# A minibinder on the helical face of a phage connector protein

## The target surface

The binder covers a helical surface of the phage gp6-like head-tail connector protein, where leucine, isoleucine, methionine and valine side chains lie among many acidic ones. It is a 69-residue minibinder that meets this surface with two helices.

Target sequence: MVKTATHITEVVEDDLLEKWIKTGRRHAEAFQKRAYITQVLELSLDTWPSMPFEIPRPPLQQVDSIKYYDVDDVEYTLDLNTIIQVDTASDPGRIGLKNLQTLPTTTLRSMAAVKIRFTAGYGSAETDIPEDVQDAIMLYVTWRNENRAAEDSLPEHVKNLLRPNRV

Starting binder: MKSEEEKRKEYQKQAKKILKRKLKRVKEKMKKEGLSEEERERLRKIKRYLYILLYGEVPDEDEDYDEDQ

Structure prediction before any mutation:
């Protein structure tokens, strides 16, 4: 480990800092099983899930669409406003059937027959990411700076900070 | 022997020192004359990352009319 070469390549250090921030954020997201910056995600299921159904990668902001495909690969769009109740208050968020509603009886194709498109995240700005996550990223970045040859993974002291809000 | 919480607090203290030192250097680089637009944008991005990590907020703009666009 070379501890004293920082004055030689300031541009390289700046590029490493940016890389480690981005990498640390991705590691933290994966570890917590969450979405940090607002993003649109799609869940692909082989059949209708049991209701209520937890939507992965919280926090859930909204469900954008649910599409399903029959044995002839014909695409249908589910009438969300009539059929689906969305619960964004829970962590993870959930979907269920509205009162007296049922799912379509359409014969589904065997794979990837139900696609749930949803929006998740804490907000569109990096400042919307919770403080404990920002602290974890800070610890990761500085740990990598002191341990440049180390394996690219989250060390235990960073995981411990993230663990309380892990899904 | 130190507890996990004591180790974490020591690491946070060291992390803040390191990042504040890096932020000071970035601000010094941004004062140089003749920066290319690419160099200026890179430094603004690094400064923004450091502010968010250290303070939980974005840095103040130098001028109201000089938007990063």
């Amino acid at each position: 480990m070379v501890k004293t070469a920082t004055h030689i390549t300031e541009v390289v250090e700046d590029d490493l800092l940016e890389k480690w921030i981005k990498t640390g954020r991705r590691h933290a997201e994966a570890f917590q099983k969450r979405a940090y910056i607002t993003q649109v995600l799609e869940l692909s299921l082989d059949t209708w899930p049991s209701m209520p159904f937890e939507i992965p990668r919280p926090p859930l902001q909204q469900v954008d669409s649910i599409k399903y495909y029959d044995v002839d690969d014909v695409e249908y769009t589910l009438d969300l406003n009539t059929i689906i109740q969305v619960d964004t208050a829970s962590d993870p968020g959930r979907i269920g059937l509205k009162n007296l509603q049922t799912l379509p009886t359409t014969t589904l194709r065997s794979m990837a027959a139900v696609k749930i498109r949803f929006t998740a995240g804490y907000g569109s700005a990096e400042t919307d990411i919770p403080e404990d996550v920002q602290d974890a990223i800070m610890l990761y970045v500085t740990w990598r700076n002191e341990n440049r040859a180390a394996e690219d993974s989250l060390p235990e002291h960073v995981k411990n900070l993230l663990r309380p809000n892990r899904v | 022997m130190k507890s996990e919480e004591e180790k974490r607090k020591e690491y946070q203290k060291q992390a803040k020192k390191i990042l504040k030192r890096k932020l000071k250097r970035v601000k010094e680089k941004m004062k140089k004359e003749g920066l290319s637009e690419e160099e200026r944008e890179r430094l603004r991005k690094i400064k923004r990352y450091l502010y968010i990590l250290l303070y939980g907020e974005v840095p103040d703009e130098d001028e109201d009319y000089d938007e990063d666009q």

Every structure and binding outcome here is a computed prediction, untested by experiment. Each step makes replacements in the parent, the best binder up to that point.

## Helix 2 and the neighbouring side of helix 1

Step 1 makes E4->R, I52->E, L53->V and G56->A. In the parent, I52 rests on target E126 and T127, and L53 on target I21 and I137, while E4 and G56 graze target N160 and T127, respectively. Bearing these replacements, the binder is predicted to bind far less strongly. It has no reliable pose, so its new contacts are unknown. Valine may fall short of the target's isoleucines, and E52 may repel target E126.

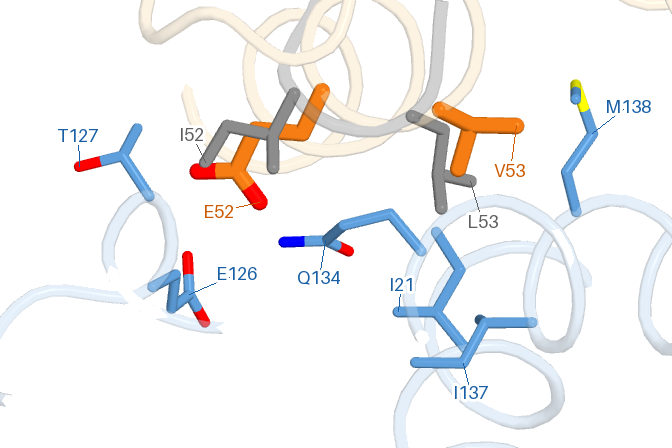
L53->V and I52->E overlaid on the parent's pose near target I21, E126 and I137, with old side chains gray, new ones orange and target residues blue. Throughout, dashed lines are the polar contacts of just the one model drawn; a bond that most other predictions lack is treated as absent in the text.

Step 2 makes L19->I, K22->E, L50->W and I52->V. Binder L19 lies against target M138 and T142, L50 against target L17, and I52 against target E126 and T127; binder K22 forms a salt bridge with target E13. With these replacements, predicted affinity falls steeply. No dependable complex emerges. Reversing the charge beside target E13 is a plausible cause, as is the bulk of tryptophan.

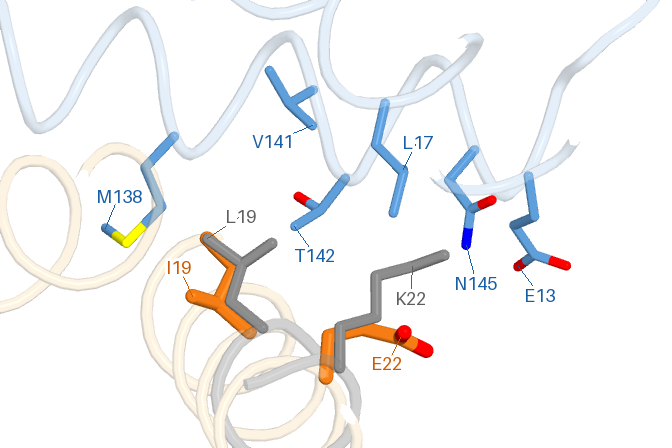
L19->I and K22->E beside target E13, L17, M138 and T142.

Step 3 pairs K29->N with I46->K. Binder K29 bridges to target E10 and D14, and I46 leans on that same aspartate. This variant underperforms the parent in modelled binding by a wide margin. Its placement is uncertain. Lysine might seem suited to an acidic neighbour, but losing the isoleucine's packing, the K29 salt bridges or both apparently costs more.

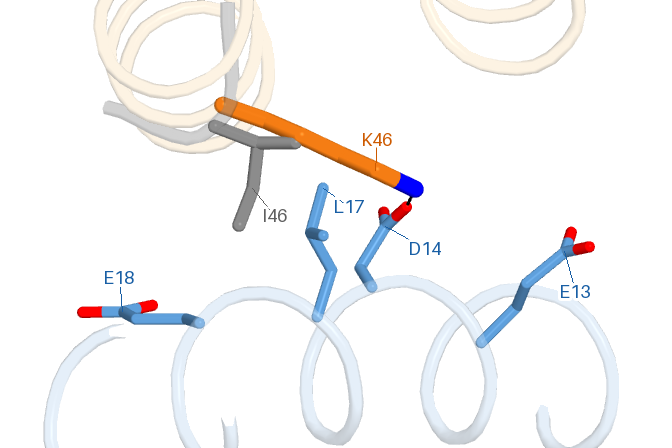
I46->K among target E13, D14, L17 and E18.

Step 4 makes R42->K, K45->I, I52->M and L53->A, all in helix 2. Binder R42 brushes target V11 and D15, and K45 pairs with target E18 close to the like charge of target K22. I52 still meets target E126 and T127, and L53 target I21 and I137. Bearing this set, the binder is expected to bind much less strongly. It adopts no clear pose, perhaps because alanine leaves a hydrophobic gap and isoleucine cannot make a salt bridge.

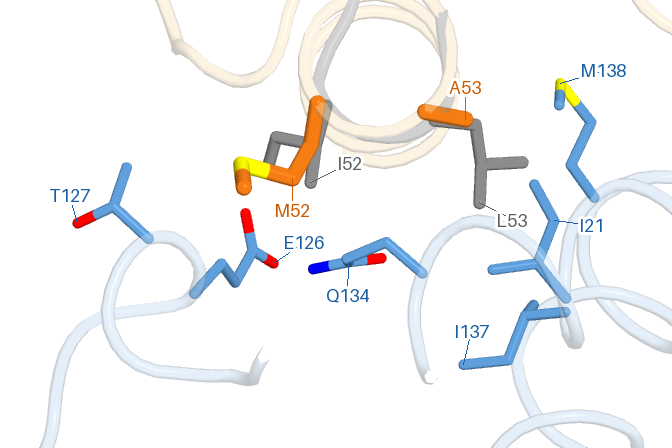
I52->M and L53->A near target I21, E126, T127 and I137.

Step 5 makes K29->N, R42->I, I46->M and L50->S. The old side chains cover one stretch of the target: K29 pairs with its E10 and D14, R42 skims its V11 and D15, I46 touches its D14, and L50 its L17. With these replacements, computed affinity drops sharply, and the starting design remains the parent. The variant cannot be placed reliably. Removing positive charge near acids and putting serine against a leucine could both contribute.

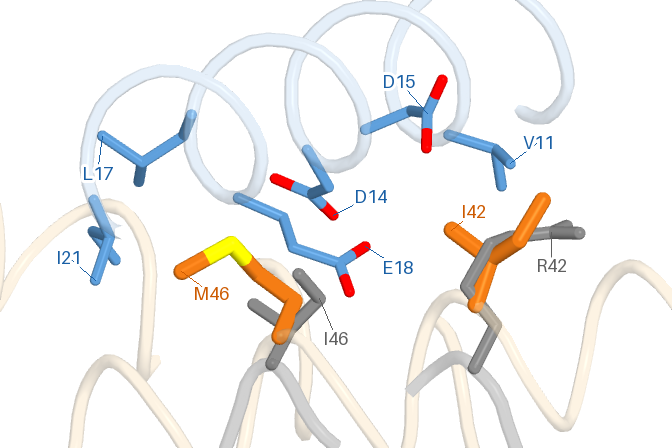
I46->M and R42->I near target V11, D14, D15 and L17.

## Helix 1 along target M138 and L17

Step 6 combines Q12->M with G56->T. Binder Q12 lies on target L139, and G56, in the loop after helix 2, just reaches target T127. This variant outperforms the parent in predicted binding, and both replacements carry forward. M12 spreads across target D135, M138 and L139, whereas T56 only skims target T127, I129, E131 and Q134. The flexible, nonpolar methionine looks the likelier source of the gain, though this step does not separate the two.

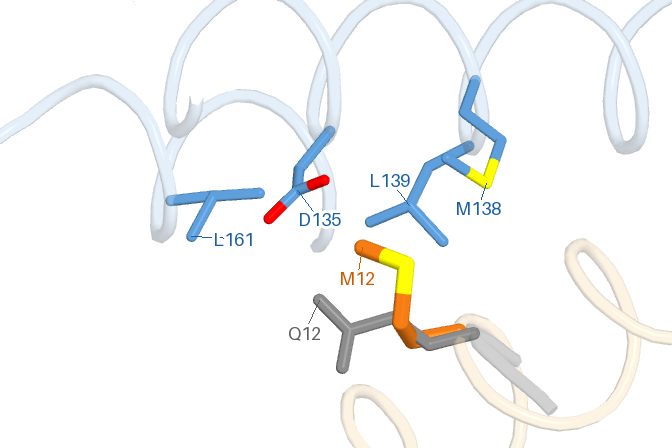
Q12->M beside target D135, M138 and L139.

Step 7 makes L19->F alone, where the leucine touches target M138 and T142. Bearing this replacement, the binder is predicted to bind with about the same strength, and the parent stays. F19 contacts target M138 and V141, and binder L53 picks up target Q134. However, binder K22 loses the salt bridge it makes to target D14 in this parent, and L50 leaves target L17. The gains and losses may cancel.

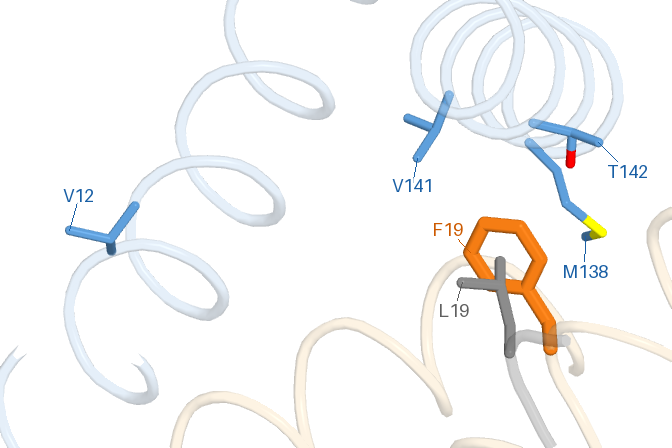
L19->F beside target M138, V141 and T142.

Step 8 makes L19->F together with Y11->R, K22->F and D64->E. Binder Y11 rests on target H157 and L19 on target M138 and T142. Binder K22 pairs with target D14 and hydrogen-bonds to the backbone of target V12, while D64 has no lasting contact. With these replacements, predicted affinity rises, and the variant becomes the parent.

F19 now lies on target M138 and V141, and F22 on target L17. R11 stays against target H157, and E64 remains free of the target. Binder R25 gains a salt bridge to target D14, and K29 gains packing and a backbone hydrogen bond with target E10. Meanwhile A15 loses its packing against target M138, and Y49 its hydrogen bond to target E18. Since F19 alone changes little, the gain probably involves its companions: F22 may cover nonpolar surface while R25 takes over the charge pairing.

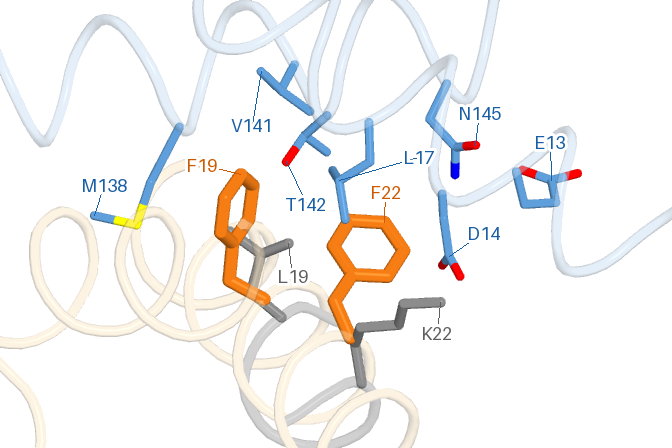
L19->F and K22->F near target D14, L17, M138 and V141.

## The end of helix 2 and the following loop

Step 9 makes I46->V, L50->E, L53->F and E57->R. Binder I46 meets target D14, L50 meets target L17, L53 nestles among target I21, Q134, I137 and M138, and E57 grazes target T127. This variant falls far behind the parent in modelled binding. No trustworthy pose results. A carboxylate beside target L17 would be costly to bury, and phenylalanine may not fit the space that L53 fills.

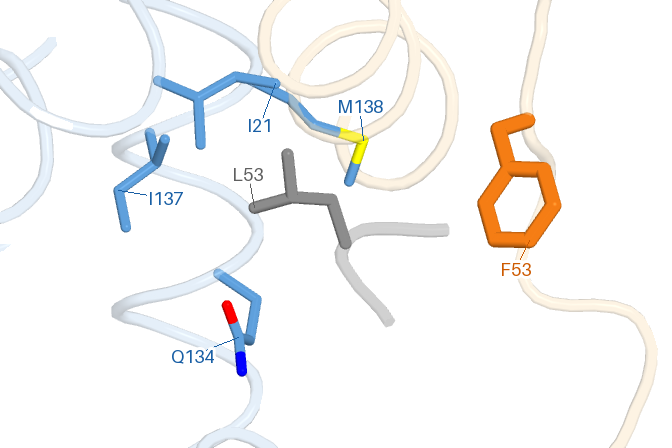
L53->F overlaid on the parent's pose among target I21, Q134, I137 and M138.

Step 10 makes T56->G, restoring the starting residue where threonine lightly touches target T127, I129 and E131. Bearing this replacement, the binder is predicted to bind more strongly, and it becomes the parent. G56 merely brushes target T127, so contacts do not explain the gain; glycine may favor the backbone turn out of helix 2. This also points to M12 as the useful part of step 6, although the background has changed since.

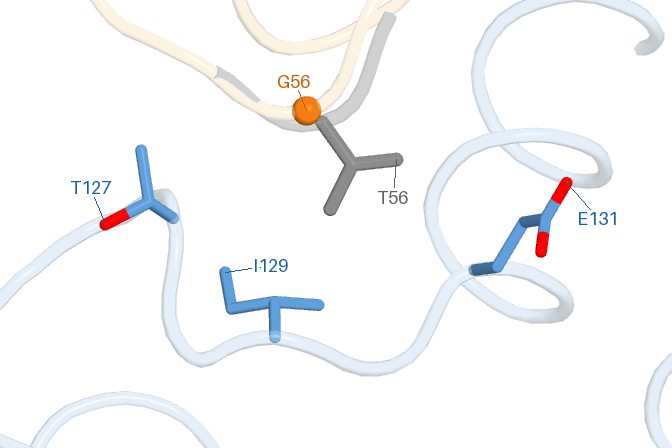
T56->G near target T127, I129 and E131.

## The flanks of the interface

Step 11 makes R8->L, R11->Y, R42->L and I46->V. Binder R8 skims target N160 and L161, R11 rests on target H157, R42 now pairs with target D15, and I46 lies against target D14 and E18. With these replacements, expected affinity falls a long way. The binding mode is unresolved. Stripping three arginines from a binder facing an acidic surface may be responsible, though the shorter valine could also matter.

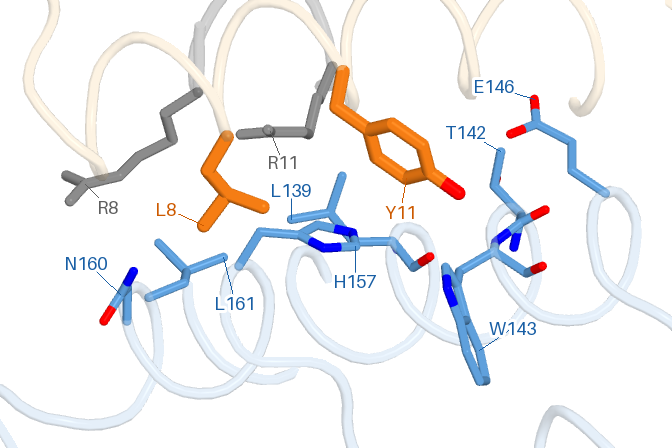
R11->Y and R8->L overlaid on the parent's pose near target H157, N160 and L161.

Step 12 makes R25->Y, K29->R, I46->N and I52->L. Binder R25 and K29 both pair with target D14, and K29 also lies along target E10. I46 touches target D14 and E18, and I52 target E126 and T127. This variant greatly underperforms the parent in predicted binding.

Y25 only grazes target T9 and D14, and R29 keeps the salt bridge without the packing against target E10. N46 hydrogen-bonds to the backbone of target D14 and touches target L17, while L52 keeps the isoleucine's partners. Binder R42 gains contact with target D14, and Y49 loses target K22. The missing R25 salt bridge and the polar side chain at position 46 are reasonable suspects.

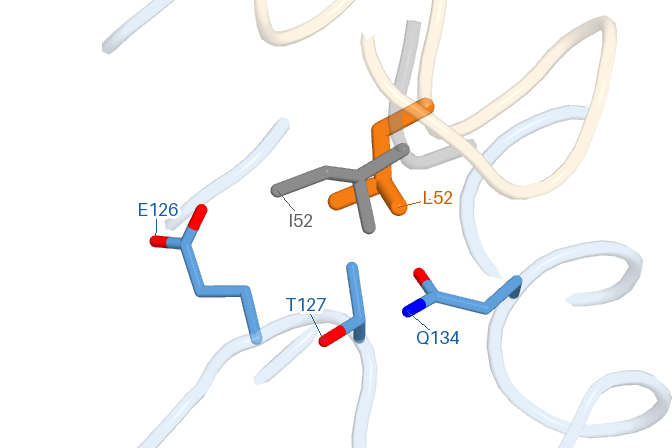
I52->L beside target E126, T127 and Q134.

## The nonpolar patch around target M138

Step 13 makes F19->Q, replacing the ring that lies on target M138 and V141. Bearing this single replacement, the binder is predicted to bind far less strongly. It has no well-defined pose. Glutamine's amide needs hydrogen-bond partners, which methionine and valine side chains are unlikely to supply.

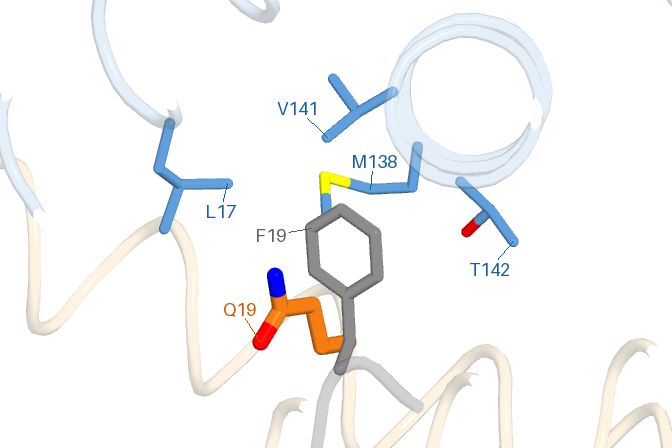
F19->Q near target L17, M138, V141 and T142.

Step 14 makes F19->Y, adding a hydroxyl to the same ring against target M138 and V141. With tyrosine, computed affinity also drops steeply. Again the binder cannot be placed with confidence. Leucine and phenylalanine perform alike in step 7, so the site probably wants a wholly nonpolar side chain more than an aromatic one; the hydroxyl may clash or be buried without a partner.

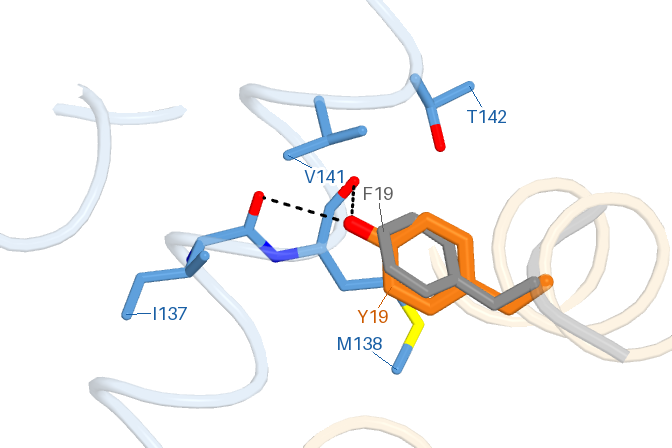
F19->Y near target I137, M138, V141 and T142.

Step 15 makes A15->S, R42->N, L43->V and L53->N. In this parent, A15 touches target M138, R42 pairs with target D15, L43 brushes target D14, and L53 sits among target I21, Q134, I137 and M138. The variant trails the parent by a large margin in modelled binding. Its contacts are undetermined, but polar groups at positions 15 and 53 probably suit this patch poorly, and asparagine cannot reproduce the R42 salt bridge.

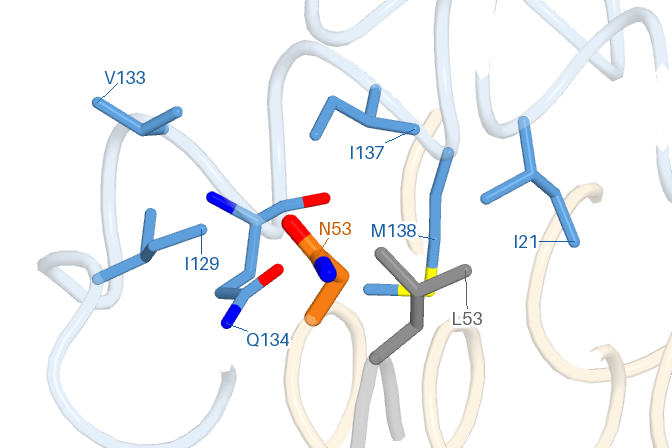
L53->N overlaid on the parent's pose among target I21, Q134, I137 and M138.

## The acidic rim at target E126, D135 and E146

Step 16 makes K16->R, I18->K, K27->Q and I52->A. Binder K16 lies on target M138, I18 skims target T142 and E146, K27 has no stable contact, and I52 rests on target E126 and T127. Bearing these replacements, the binder is predicted to bind with essentially unchanged strength, and the parent is kept.

R16 holds on to target M138 and adds salt bridges to target E131 and D135. K18 lies against target T142 and pairs with target E146, Q27 stays free, and A52 retains the isoleucine's partners. Binder R42 gains packing against target D15, while R48 loses its salt bridge to target E126. The new charge pairs may be worth little because water competes for them, or losses elsewhere may offset them.

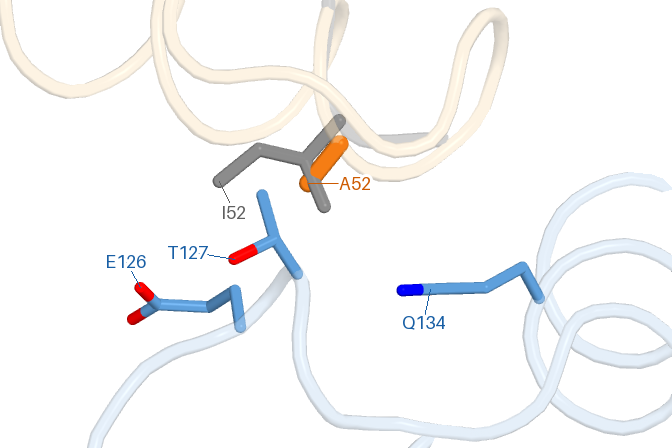
I52->A beside target E126, T127 and Q134.

Step 17 makes R48->E, reversing the charge of the arginine that pairs with target E126. With this replacement, predicted affinity stays about where it was, and the parent is retained. E48 makes no lasting contact with the target. The salt bridge apparently contributes little, and the glutamate can presumably turn toward solvent.

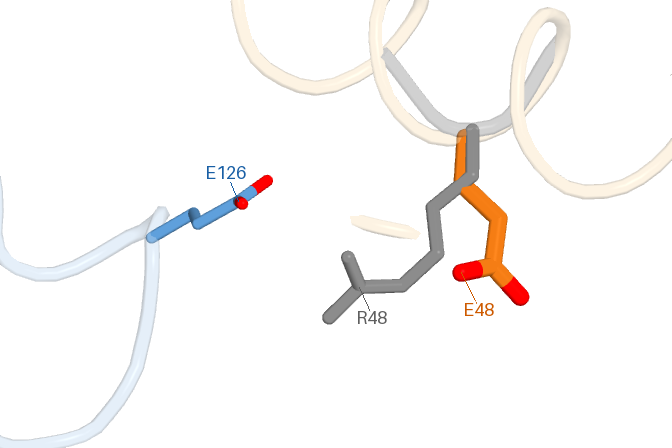
R48->E beside target E126.

## The whole interface

The best design is the one from step 10, which carries Y11->R, Q12->M, L19->F, K22->F and D64->E. Its interface is modelled with confidence, and its predicted binding is far better than that of the start.

Final binder: MKSEEEKRKERMKQAKKIFKRFLKRVKEKMKKEGLSEEERERLRKIKRYLYILLYGEVPDEDEEYDEDQ

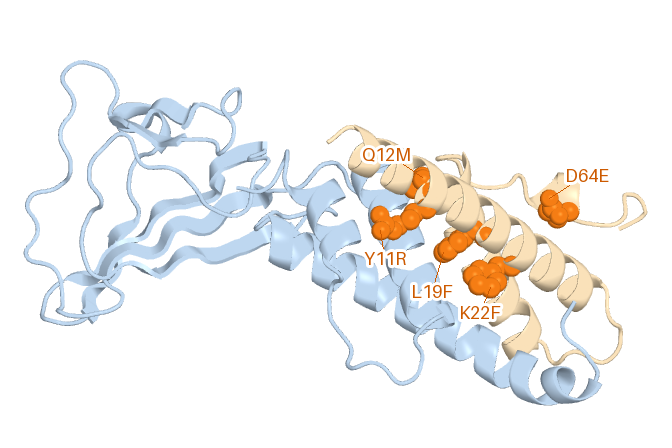
The final complex, with the target pale blue, the binder pale orange and side chains that differ from the start as orange spheres.

The predictions favor nonpolar cover over target L17, I21, I137, M138, L139 and V141. The clearest case is binder position 19, which accepts phenylalanine or, in an earlier parent, leucine, but neither glutamine nor tyrosine. Methionine at 12 and phenylalanine at 22 extend this cover, though each arrives with other replacements. Binder I46, L50 and L53 look worth keeping: every variant that alters one fares far worse, always with other changes present. In the loop, glycine is favored over threonine at 56.

Around this core, the favored designs place positive side chains at binder positions 25, 29, 42 and 45, facing target D14, D15 and E18, although none is tested alone. Charge seems to matter less elsewhere, since position 48 tolerates reversal and a variant with extra salt bridges from 16 and 18 gains nothing overall. The predictions argue chiefly against putting polar groups on the nonpolar patch, and more tentatively against resizing the aliphatic side chains at 46, 50 and 53 or removing positive charge opposite target D14 and D15.